The target was a NUDIX hydrolase from Microbacteriaceae.

Target sequence: MRPDETLVQVTKNAPWLPAGGRAEAFRGGIPPHPMSMVRLLLVRGDEAFCVPRPESGRLDLPTRITGEDDPTGLQTVATLAHDVIGALCDLTFVGAVRNVVATGTADYAWPTPEAHFGLWTTAADPAIEGEWLTIAGEASSLREKHWYPIVAGVGAG

Starting nanobody, numbered sequentially rather than by an antibody scheme: EVQLVESGGGLVQPGGSLRLSCAASGFIDSNTVMAWYRQAPGKGRELVAGILVYGRINYADSVKGRFTISRDNAKNTLYLQMNSLRPEDTAVYYCAAGPPTEDRPPGRFDYWGQGTLVTVSS

Predicted starting complex, target first:
């Protein structure tokens, strides 16, 4: 854990990771490297703006895989935000999920020993079509997302 | 929707070589994770090799140095070059593909081929 990060959840032996892997959800700090995927959190009341993932159709925050030449994800999230909002905007890094996997299997997609899945926010409104999904509450489908602990309690508190 | 079709299996003597192909129909991009699995009769399916995000390649220990995985994005085709084949390599070989999501358990893929049989025997 890095000095400016606030750890909000650890999943030891996470079932979506190779044996012995863990996932650490944290808030704060600066965007760590390597950043593997970026997400954009746009909030309206207690709802977050979501779009279908191109590969699955499942709703998630707008997301994009980070390019190899963008290790902190800053360029990728700026272009993602521009595509979603239609304008330049100030982005604030909220936190990330850190996968800690000492040795990957041949089918483990992400870098080892660490890979990061970062979350940024801004006050701007989306300019594209999407769905507004409830963040708080037991019925929220967003509760199953691995990034959800980063935002859990913020909309409720 | 993606469909995967394997080909190139057959009978080969120990020490021989085979090249398997997996033709994909539908959308496959450079970030799609693709892998080869194999299953011998009466045994569980095991990972052979994978092509990961940014084209990184991993191999199961049992095939390192003998097998080479590759893909041709222009042809939407995944390959497995198998050299120095041994009787224990006898199996049905399956191609698998899926998006690089942060929440996919190891060994679970959205798309699987029907398999191609490789038999290594005298």
């Amino acid at each position: 854990m890095r000095p400016d990060e606030t750890l909000v959840q650890v999943t030891k032996n996470a079932p979506w990771l190779p044996a012995g892997g863990r996932a650490e959800a944290f808030r704060g700090g600066i965007p760590p490297h390597p950043m593997s995927m970026v997400r954009l959190l746009l909030v309206r009341g207690d709802e977050a703006f979501c779009v279908p993932r191109p590969e699955s159709g499942r709703l998630d925050l707008p997301t994009r895989i980070t390019g190899e030449d963008d290790p902190t994800g800053l360029q990728t999230v700026a272009t993602l935000a521009h595509d979603v909002i239609g304008a330049l905007c100030d982005l604030t890094f909220v936190g990330a999920v850190r996968n800690v996997v000492a040795t990957g299997t041949a089918d483990y997609a992400w870098p080892t020993p660490e890979a990061h899945f970062g979350l940024w926010t801004t006050a701007a409104d989306p300019a594209i079509e999407g769905e507004w999904l409830t963040i708080a509450g037991e019925a929220s489908s967003l509760r199953e997302k691995h990034w959800y602990p980063i935002v859990a309690g913020v909309g409720a508190g | 929707e993606v469909q995967l079709v394997e080909s190139g299996g057959g009978l080969v003597q120990p020490g021989g070589s085979l090249r398997l192909s997996c033709a994909a129909s539908g959308f496959i991009d450079s970030n799609t994770v693709m892998a080869w699995y194999r299953q011998a009769p009466g045994k569980g399916r095991e990972l052979v090799a994978g092509i990961l995000v940014y084209g990184r390649i991993n191999y199961a220990d049992s095939v390192k140095g003998r097998f080479t995985i590759s893909r041709d994005n222009a042809k939407n085709t995944l390959y497995l070059q198998m050299n120095s084949l041994r009787p224990e390599d006898t199996a049905v070989y399956y191609c698998a593909a899926g998006p690089p999501t942060e929440d996919r358990p190891p060994g679970r893929f959205d798309y699987w081929g029907q398999g191609t049989l490789v038999t290594v025997s005298s």

All structures and binding outcomes described here were computed predictions, not measurements.

## Candidate 1

The first candidate changed binder Tyr54 to Phe, Pro99 to His and Glu102 to Gly, and the predicted result was a large loss of affinity against the starting design. Glu102 had formed salt bridges with target Arg39 and Arg53, Tyr54 had hydrogen-bonded to the backbone of target Thr66, and Pro99 had rested against target Glu55. The candidate could not be placed reliably on the target. Removing the carboxylate and the hydroxyl may have cost it its polar anchors.

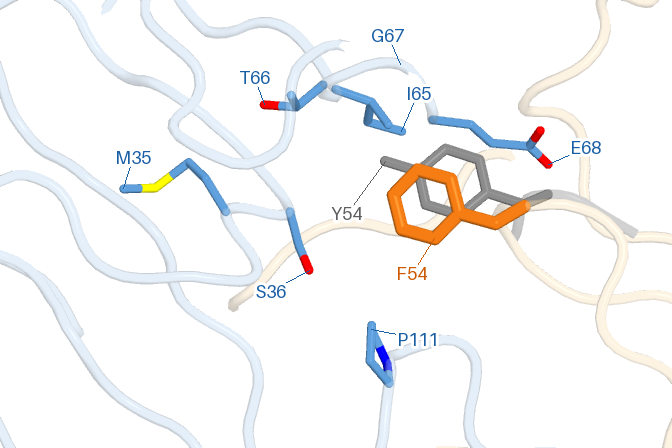
Binder Tyr54 to Phe near target Thr66, Gly67 and Glu68, with the old side chain gray, the new one orange and target residues blue. These views use one predicted model apiece and draw its polar contacts as dashes; the description keeps to bonds found in a majority of the models.

## Candidate 2

For Tyr54 to Trp, Pro100 to Leu and Asp103 to Ile in the binder, the computed verdict was much weaker binding than the starting design. Pro100 had lain against target Ile65 and Trp110, and Asp103 against target His146. No dependable complex emerged to show what replaced these contacts. Losing the proline ring could have loosened CDR3, the third binding loop.

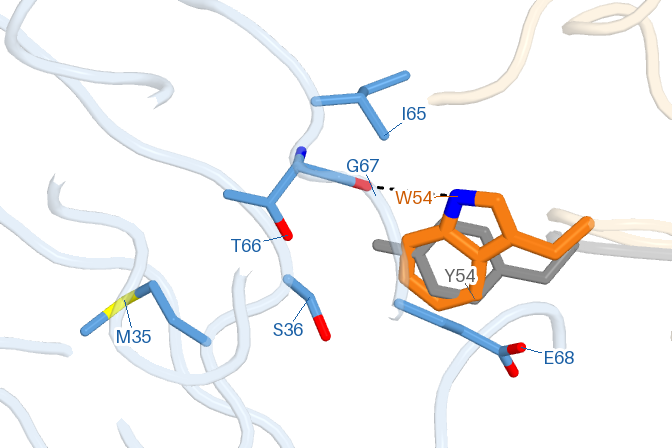
Binder Tyr54 to Trp beside target Thr66, Gly67 and Glu68.

## Candidate 3

Binder Asp29 to Ser, Ser30 to Arg and Asn58 to Arg were tried together, and modelled binding rose sharply. Asn58 had hydrogen-bonded to the backbone of target Thr105. The longer arginine gave up that bond, stayed against target Ala106 and reached target Gly104. Elsewhere, binder Glu102 gained contact with target Met37, while binder Arg56 lost its bond to the backbone of target Ala109.

Binder positions 29 and 30 made no lasting contact before or after, so the contacts did not clearly explain so large a gain. All three changes were carried forward as the running best.

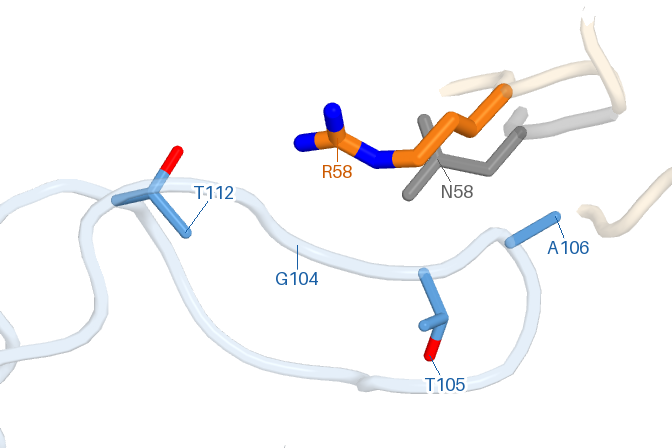
Binder Asn58 to Arg beside target Gly104, Thr105 and Ala106.

## Candidate 4

Changing binder Leu52 to Arg, Arg58 to Lys and Gly107 to Ala would, by prediction, severely compromise binding. In the running best these residues all met one target loop: Leu52 lay along Asp107, Tyr108 and Ala109, Arg58 touched Gly104 and Ala106, and the Gly107 backbone bonded to Asp107. The new arrangement was uncertain, but a charge in place of leucine or a methyl group added to glycine could have disturbed that fit.

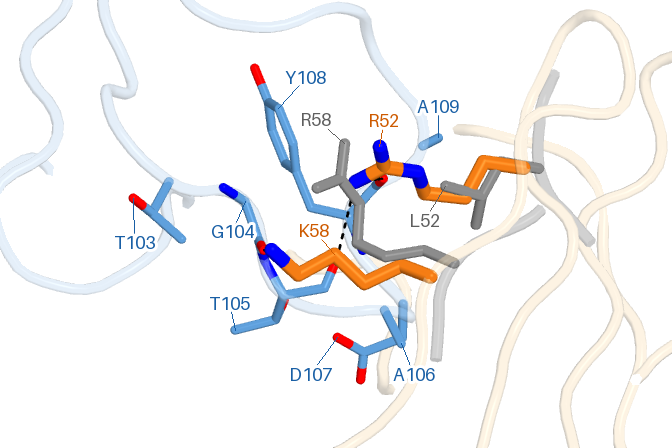
Binder Leu52 to Arg and Arg58 to Lys along the target stretch from Thr103 to Ala109.

## Candidate 5

The binder carrying Gly50 to Ala, Tyr54 to Phe and Asp103 to Glu was predicted to bind far less strongly than the running best. Phe54 still lay against target Thr66, Gly67 and Glu68 but, lacking a hydroxyl, lost the hydrogen bonds to Thr66. Glu103 kept contact with target His146 while bringing its negative charge near target Asp60.

Ala50 found no steady partner, and binder Leu47, Leu52 and Arg58 lost touch with target Thr105, Tyr108 and Gly104, respectively. Lost bonds, repulsion and looser packing may all have contributed.

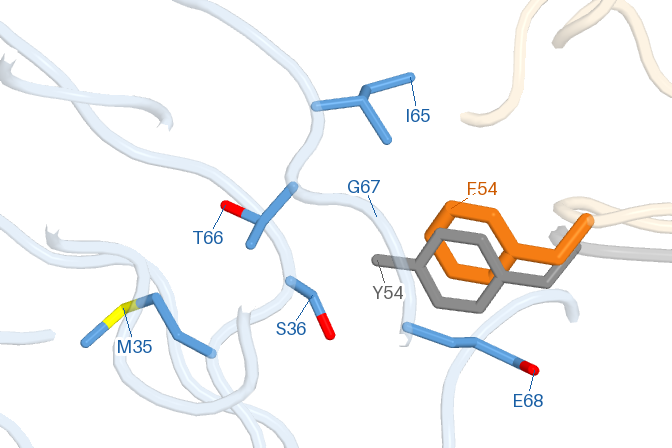
Binder Tyr54 to Phe with target Ile65, Thr66, Gly67 and Glu68.

## Candidate 6

The prediction for binder Leu52 to Ile, Tyr54 to Arg and Phe109 to Lys was a large loss of affinity, although the new contacts looked reasonable. Ile52 kept the leucine's partners, Arg54 bonded to target Thr66 and the backbone of target Met35, and Lys109 formed a salt bridge with target Asp107. Binder Arg58 gained a bond to the backbone of target Trp110 but left target Gly104, and binder Pro106 left target Leu17.

These contacts did not account for the result. One possibility is that the new charges paid more to shed water than their bonds returned.

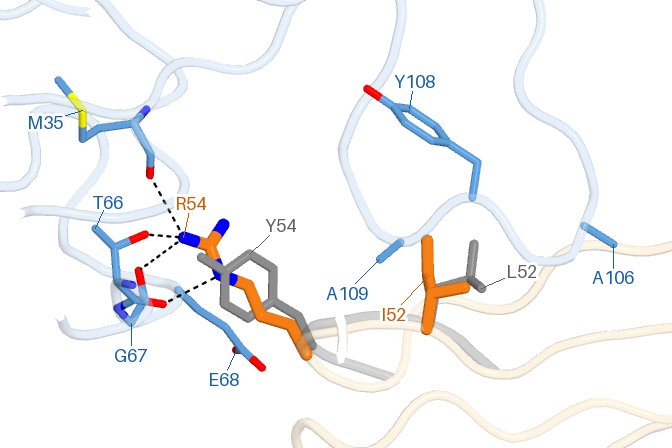
Binder Tyr54 to Arg and Leu52 to Ile near target Met35, Thr66, Tyr108 and Ala109.

## Candidate 7

With Tyr54 to Arg, Glu102 to Asp and Arg104 to Gly in the binder, predicted binding worsened greatly, and no trustworthy arrangement was found. Aspartate kept the charge of Glu102 but was a methylene shorter, so it may have reached target Arg39 and Arg53 poorly. Binder Arg104 had only grazed target Trp16, although glycine there could have made CDR3 more flexible.

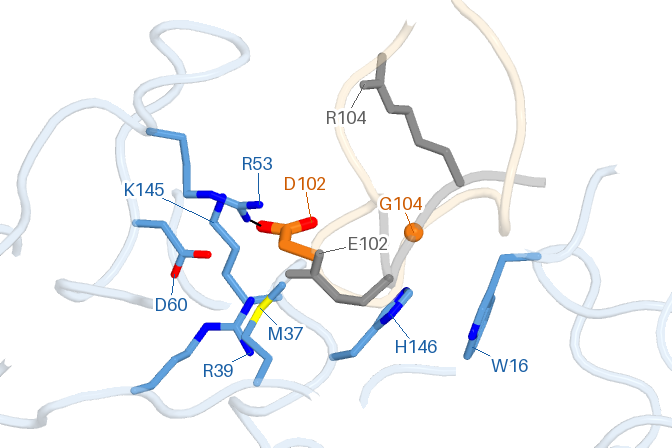
Binder Glu102 to Asp and Arg104 to Gly among target Trp16, Arg39, Arg53 and Asp60.

## Candidate 8

When binder Tyr54 to His, Tyr59 to Lys and Arg104 to Gln were tried, modelled binding rose. The smaller histidine ring kept the hydrogen bond to the backbone of target Thr66 and the contacts with target Gly67 and Glu68, while giving up tyrosine's other interactions with Thr66. Lys59, like the tyrosine before it, only brushed target Ala106, and Gln104 lightly touched the target's Trp16 and Arg58.

The binder's own Arg58 gained a bond to the backbone of target Trp110, and binder Pro106 lost contact with target Leu17. Both shifts had also appeared in candidate 6, so they hardly explained the gain alone. The three changes passed together into the running best.

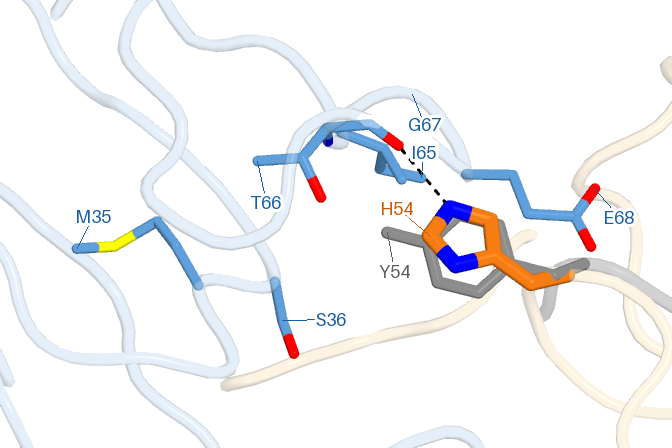
Binder Tyr54 to His beside target Thr66, Gly67 and Glu68.

## Candidate 9

If binder Thr101 were changed to Val, Gln104 to Val and Pro105 to Met, binding would be expected to weaken. The contacts moved too little to say why. Val101 kept the backbone hydrogen bond to target Trp110, Val104 lost a faint contact with target Arg58, and Met105 added one with target Leu17. Greasy side chains left with little to cover may have been a cost, as may the loss of proline's stiffness.

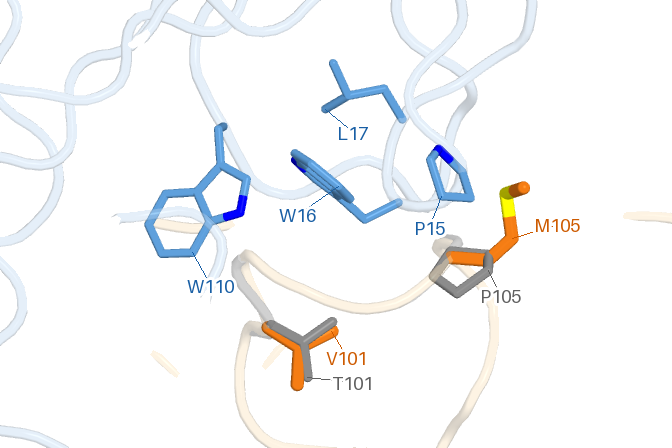
Binder Pro105 to Met and Thr101 to Val with target Pro15, Trp16, Leu17 and Trp110.

## Candidate 10

The candidate with binder Val33 to Ala, Leu52 to Ile and Arg58 to Tyr was computed to bind much more weakly than the running best, and its position on the target was unresolved. Val33 had touched target Ala109, and Arg58 had bonded to the backbone of target Tyr108 and Trp110. Alanine offered less surface, and tyrosine probably could not reproduce the spread of hydrogen-bond donors at the tip of an arginine.

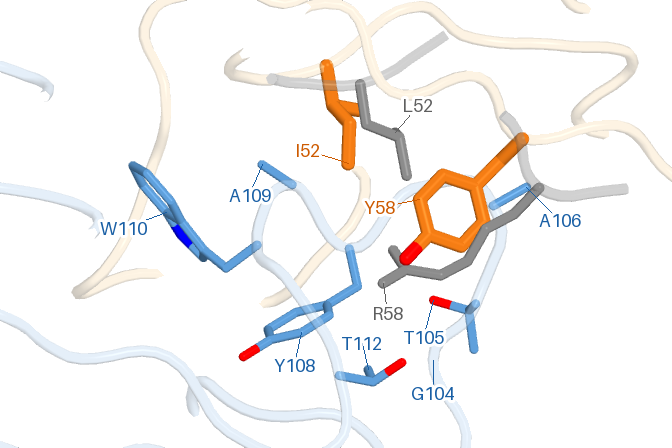
Binder Arg58 to Tyr and Leu52 to Ile near target Ala106, Tyr108, Ala109 and Trp110.

## Candidate 11

Binder Glu102 to Asp, Pro105 to Val and Phe109 to Gly pointed to a steep fall in predicted affinity. Besides its salt bridges, Glu102 had nestled against target Met37, Trp110, Phe117 and His146, while Phe109 had leaned on target Asp107. Without a reliable complex the cause could only be inferred: the shorter acid may have fitted poorly, and glycine left nothing in place of the aromatic ring.

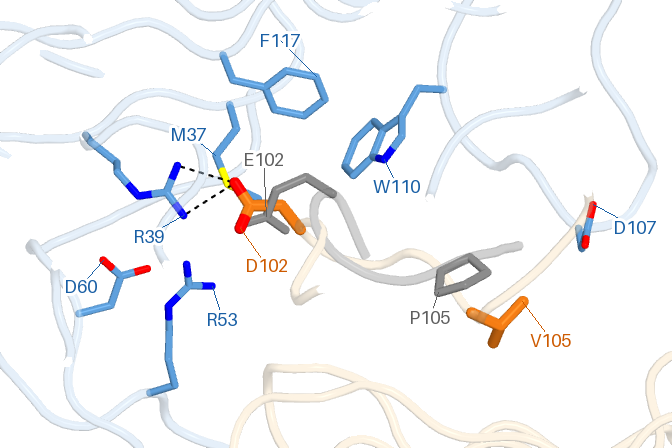
Binder Glu102 to Asp and Pro105 to Val with target Arg39, Arg53, Asp107 and Trp110.

## Candidate 12

The computed verdict on binder Asn31 to Leu, Gly50 to Leu and Gly107 to Asp was far poorer binding, with no settled placement. Asn31 had touched target Ile65, and Gly50 had skimmed target Ala106. Because the backbone of binder Gly107 had bonded to target Asp107, an aspartate there risked setting like charges side by side. Leucine at position 50 may also have lacked room.

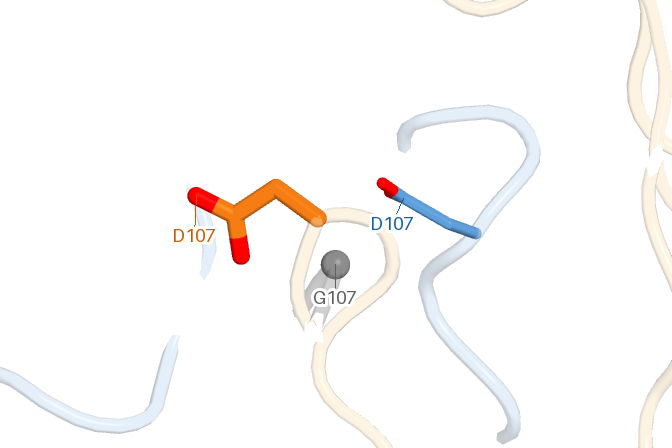
Binder Gly107 to Asp beside target Asp107, with the candidate overlaid on the pose of the running best.

## Candidate 13

Binder Leu52 to Phe, Arg58 to His and Gly107 to Tyr were tried next, and modelled binding dropped steeply. All three put rings at positions that had met the target loop from Gly104 to Trp110. The new contacts could not be established. Phenylalanine and tyrosine may have crowded the loop, while histidine was probably too short to keep the arginine's bonds to the target backbone.

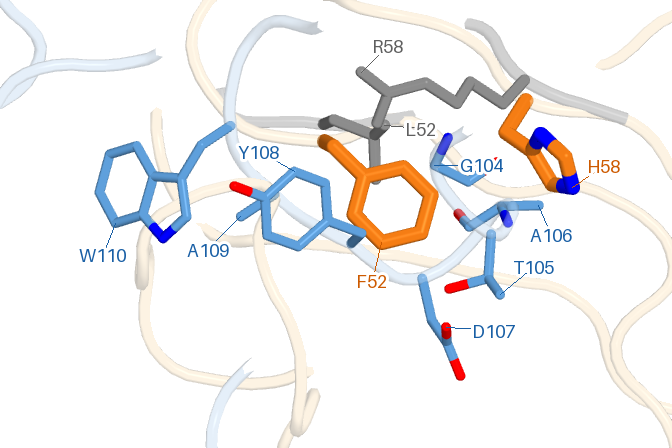
Binder Arg58 to His and Leu52 to Phe along target Gly104 to Trp110, overlaid on the pose of the running best.

## Candidate 14

Changing binder Pro99 to Asn, Gly107 to Ser and Phe109 to Gly would be expected to impair binding severely. Pro99 had met target Glu55, and the other two had engaged target Asp107. No convincing complex was obtained. Since proline restricts a backbone and glycine frees it, these changes may have reshaped CDR3 as well as removing contact surface.

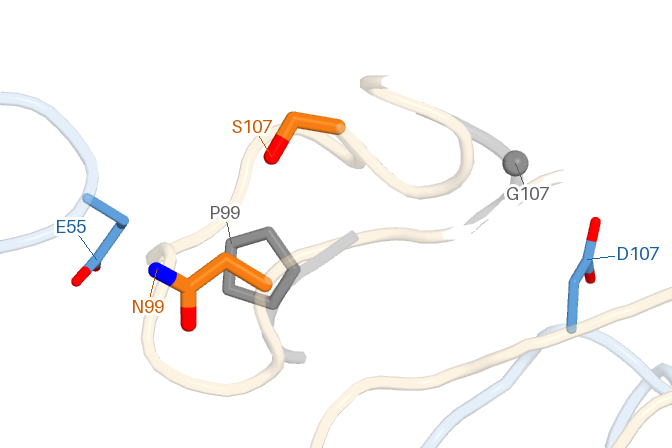
Binder Gly107 to Ser and Pro99 to Asn with target Glu55 and Asp107, overlaid on the pose of the running best.

## Candidate 15

The binder with His54 to Tyr, Pro100 to Ala and Pro105 to Tyr was predicted to bind far less strongly than the running best, and its contacts were left in doubt. Tyrosine at position 54 had bonded to target Thr66 in earlier designs, so suspicion fell more on the prolines. Pro100 had sat against target Ile65 and Trp110, while Pro105, at the fringe near target Pro15 and Trp16, may have braced the loop.

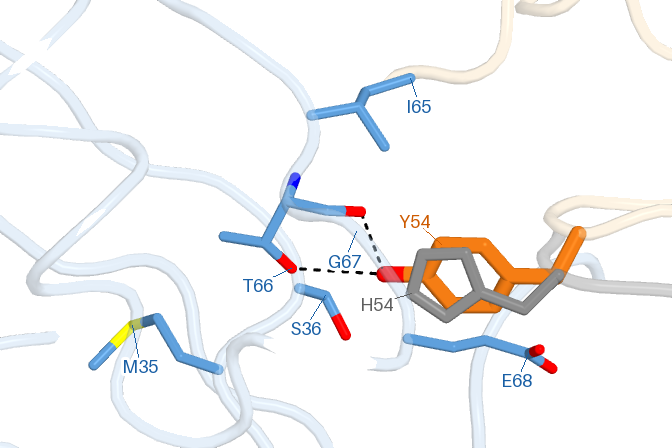
Binder His54 to Tyr beside target Thr66, Gly67 and Glu68.

## Candidate 16

For binder His54 to Tyr, Arg58 to Asn and Glu102 to Pro, the computed reading was a large loss of affinity. Tyr54 recovered its former interactions with target Thr66, and Asn58 bonded to the target backbone at Thr105 and Ala106 instead of Tyr108 and Trp110. Pro102 kept the contacts with target Met37, Trp110, Phe117 and His146 and added a backbone bond to target Trp16, but the salt bridges were gone.

Among other shifts, binder Thr101 lost its backbone bond to target Trp110. The result suggested that filling the space at position 102 could not replace the charge, although that change was not isolated.

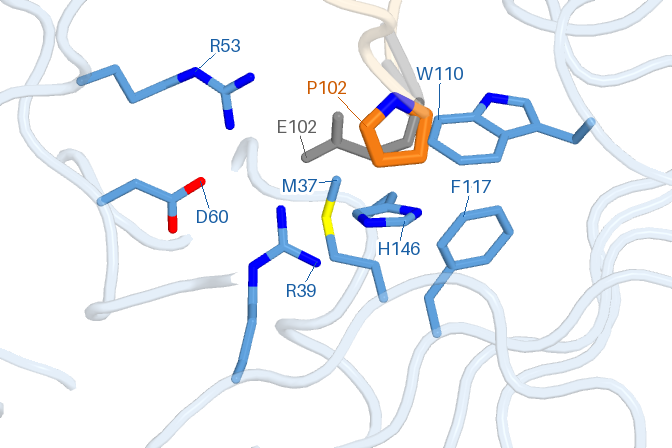
Binder Glu102 to Pro among target Met37, Arg39, Arg53, Trp110 and Phe117.

## Candidate 17

Under Val33 to Ile, Gly50 to Lys and Gln104 to His in the binder, predicted binding worsened markedly, and the complex was too uncertain to interpret. Val33 had met target Ala109, Gly50 had lain just within reach of target Ala106, and Gln104 had been peripheral. Added bulk beside the target loop was a plausible cause, consistent with the candidates that put alanine or leucine at position 50.

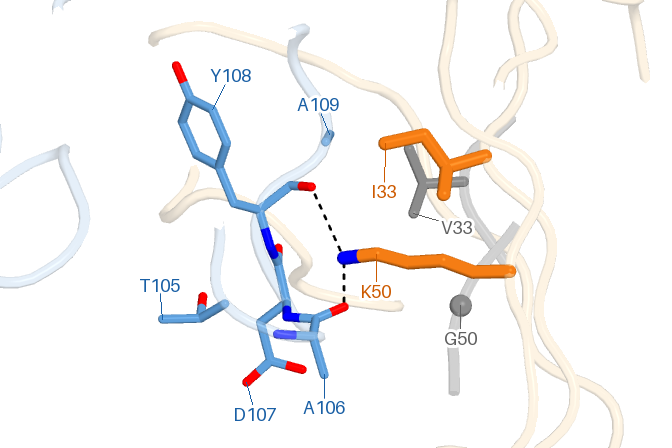
Binder Gly50 to Lys and Val33 to Ile along target Thr105 to Ala109.

## Candidate 18

On trying binder His54 to Asn, Glu102 to Gln and Pro106 to Met, modelled binding fell a long way, and no clear binding mode remained. Glutamine matched glutamate in length but had no charge to pair with target Arg39 and Arg53. That may have mattered, though the bond from His54 to target Thr66 and the contacts of Pro106 with target Pro18, Asp107 and Tyr108 were also at risk.

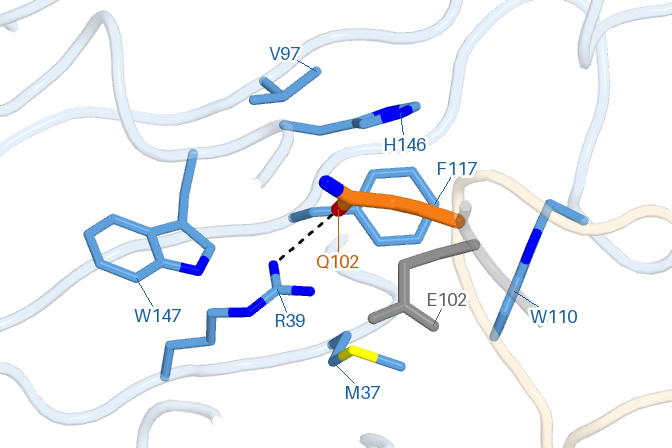
Binder Glu102 to Gln among target Met37, Arg39, Trp110, Phe117 and His146.

## What the predictions favored

The overall best was candidate 8, which had a confidently modelled interface and was predicted to bind far better than the starting nanobody. It carried Asp29 to Ser, Ser30 to Arg, Tyr54 to His, Asn58 to Arg, Tyr59 to Lys and Arg104 to Gln.

Final sequence: EVQLVESGGGLVQPGGSLRLSCAASGFISRNTVMAWYRQAPGKGRELVAGILVHGRIRKADSVKGRFTISRDNAKNTLYLQMNSLRPEDTAVYYCAAGPPTEDQPPGRFDYWGQGTLVTVSS

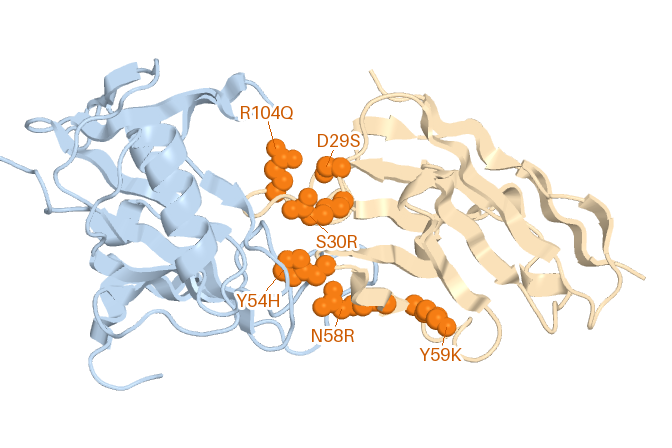
The final complex, with the target pale blue, the binder pale orange and the side chains that differ from the start as orange spheres.

Because changes always came in groups, preferences at single positions remained inferences. The predictions favored a close fit around the target loop from Gly104 to Pro111. Binder Val33, Leu47, Leu52, Val53, Pro106 and Phe109 supplied nonpolar surface there, while binder Tyr37 and the backbones of Thr101 and Gly107 supplied hydrogen bonds. A long donor, arginine, suited binder position 58, from which it reached the loop's backbone.

Beyond that loop, the predictions favored glutamate at binder position 102, with the charge and length to meet target Arg39 and Arg53. At binder position 54 they favored a ring able to hydrogen-bond to the backbone of target Thr66, histidine in the best design.

They disfavored candidates that added side chains at binder Gly50 or Gly107, replaced Leu52, Phe109 or the CDR3 prolines, or shortened or neutralized Glu102. New negative charge near target Asp60 or Asp107 also appeared best avoided.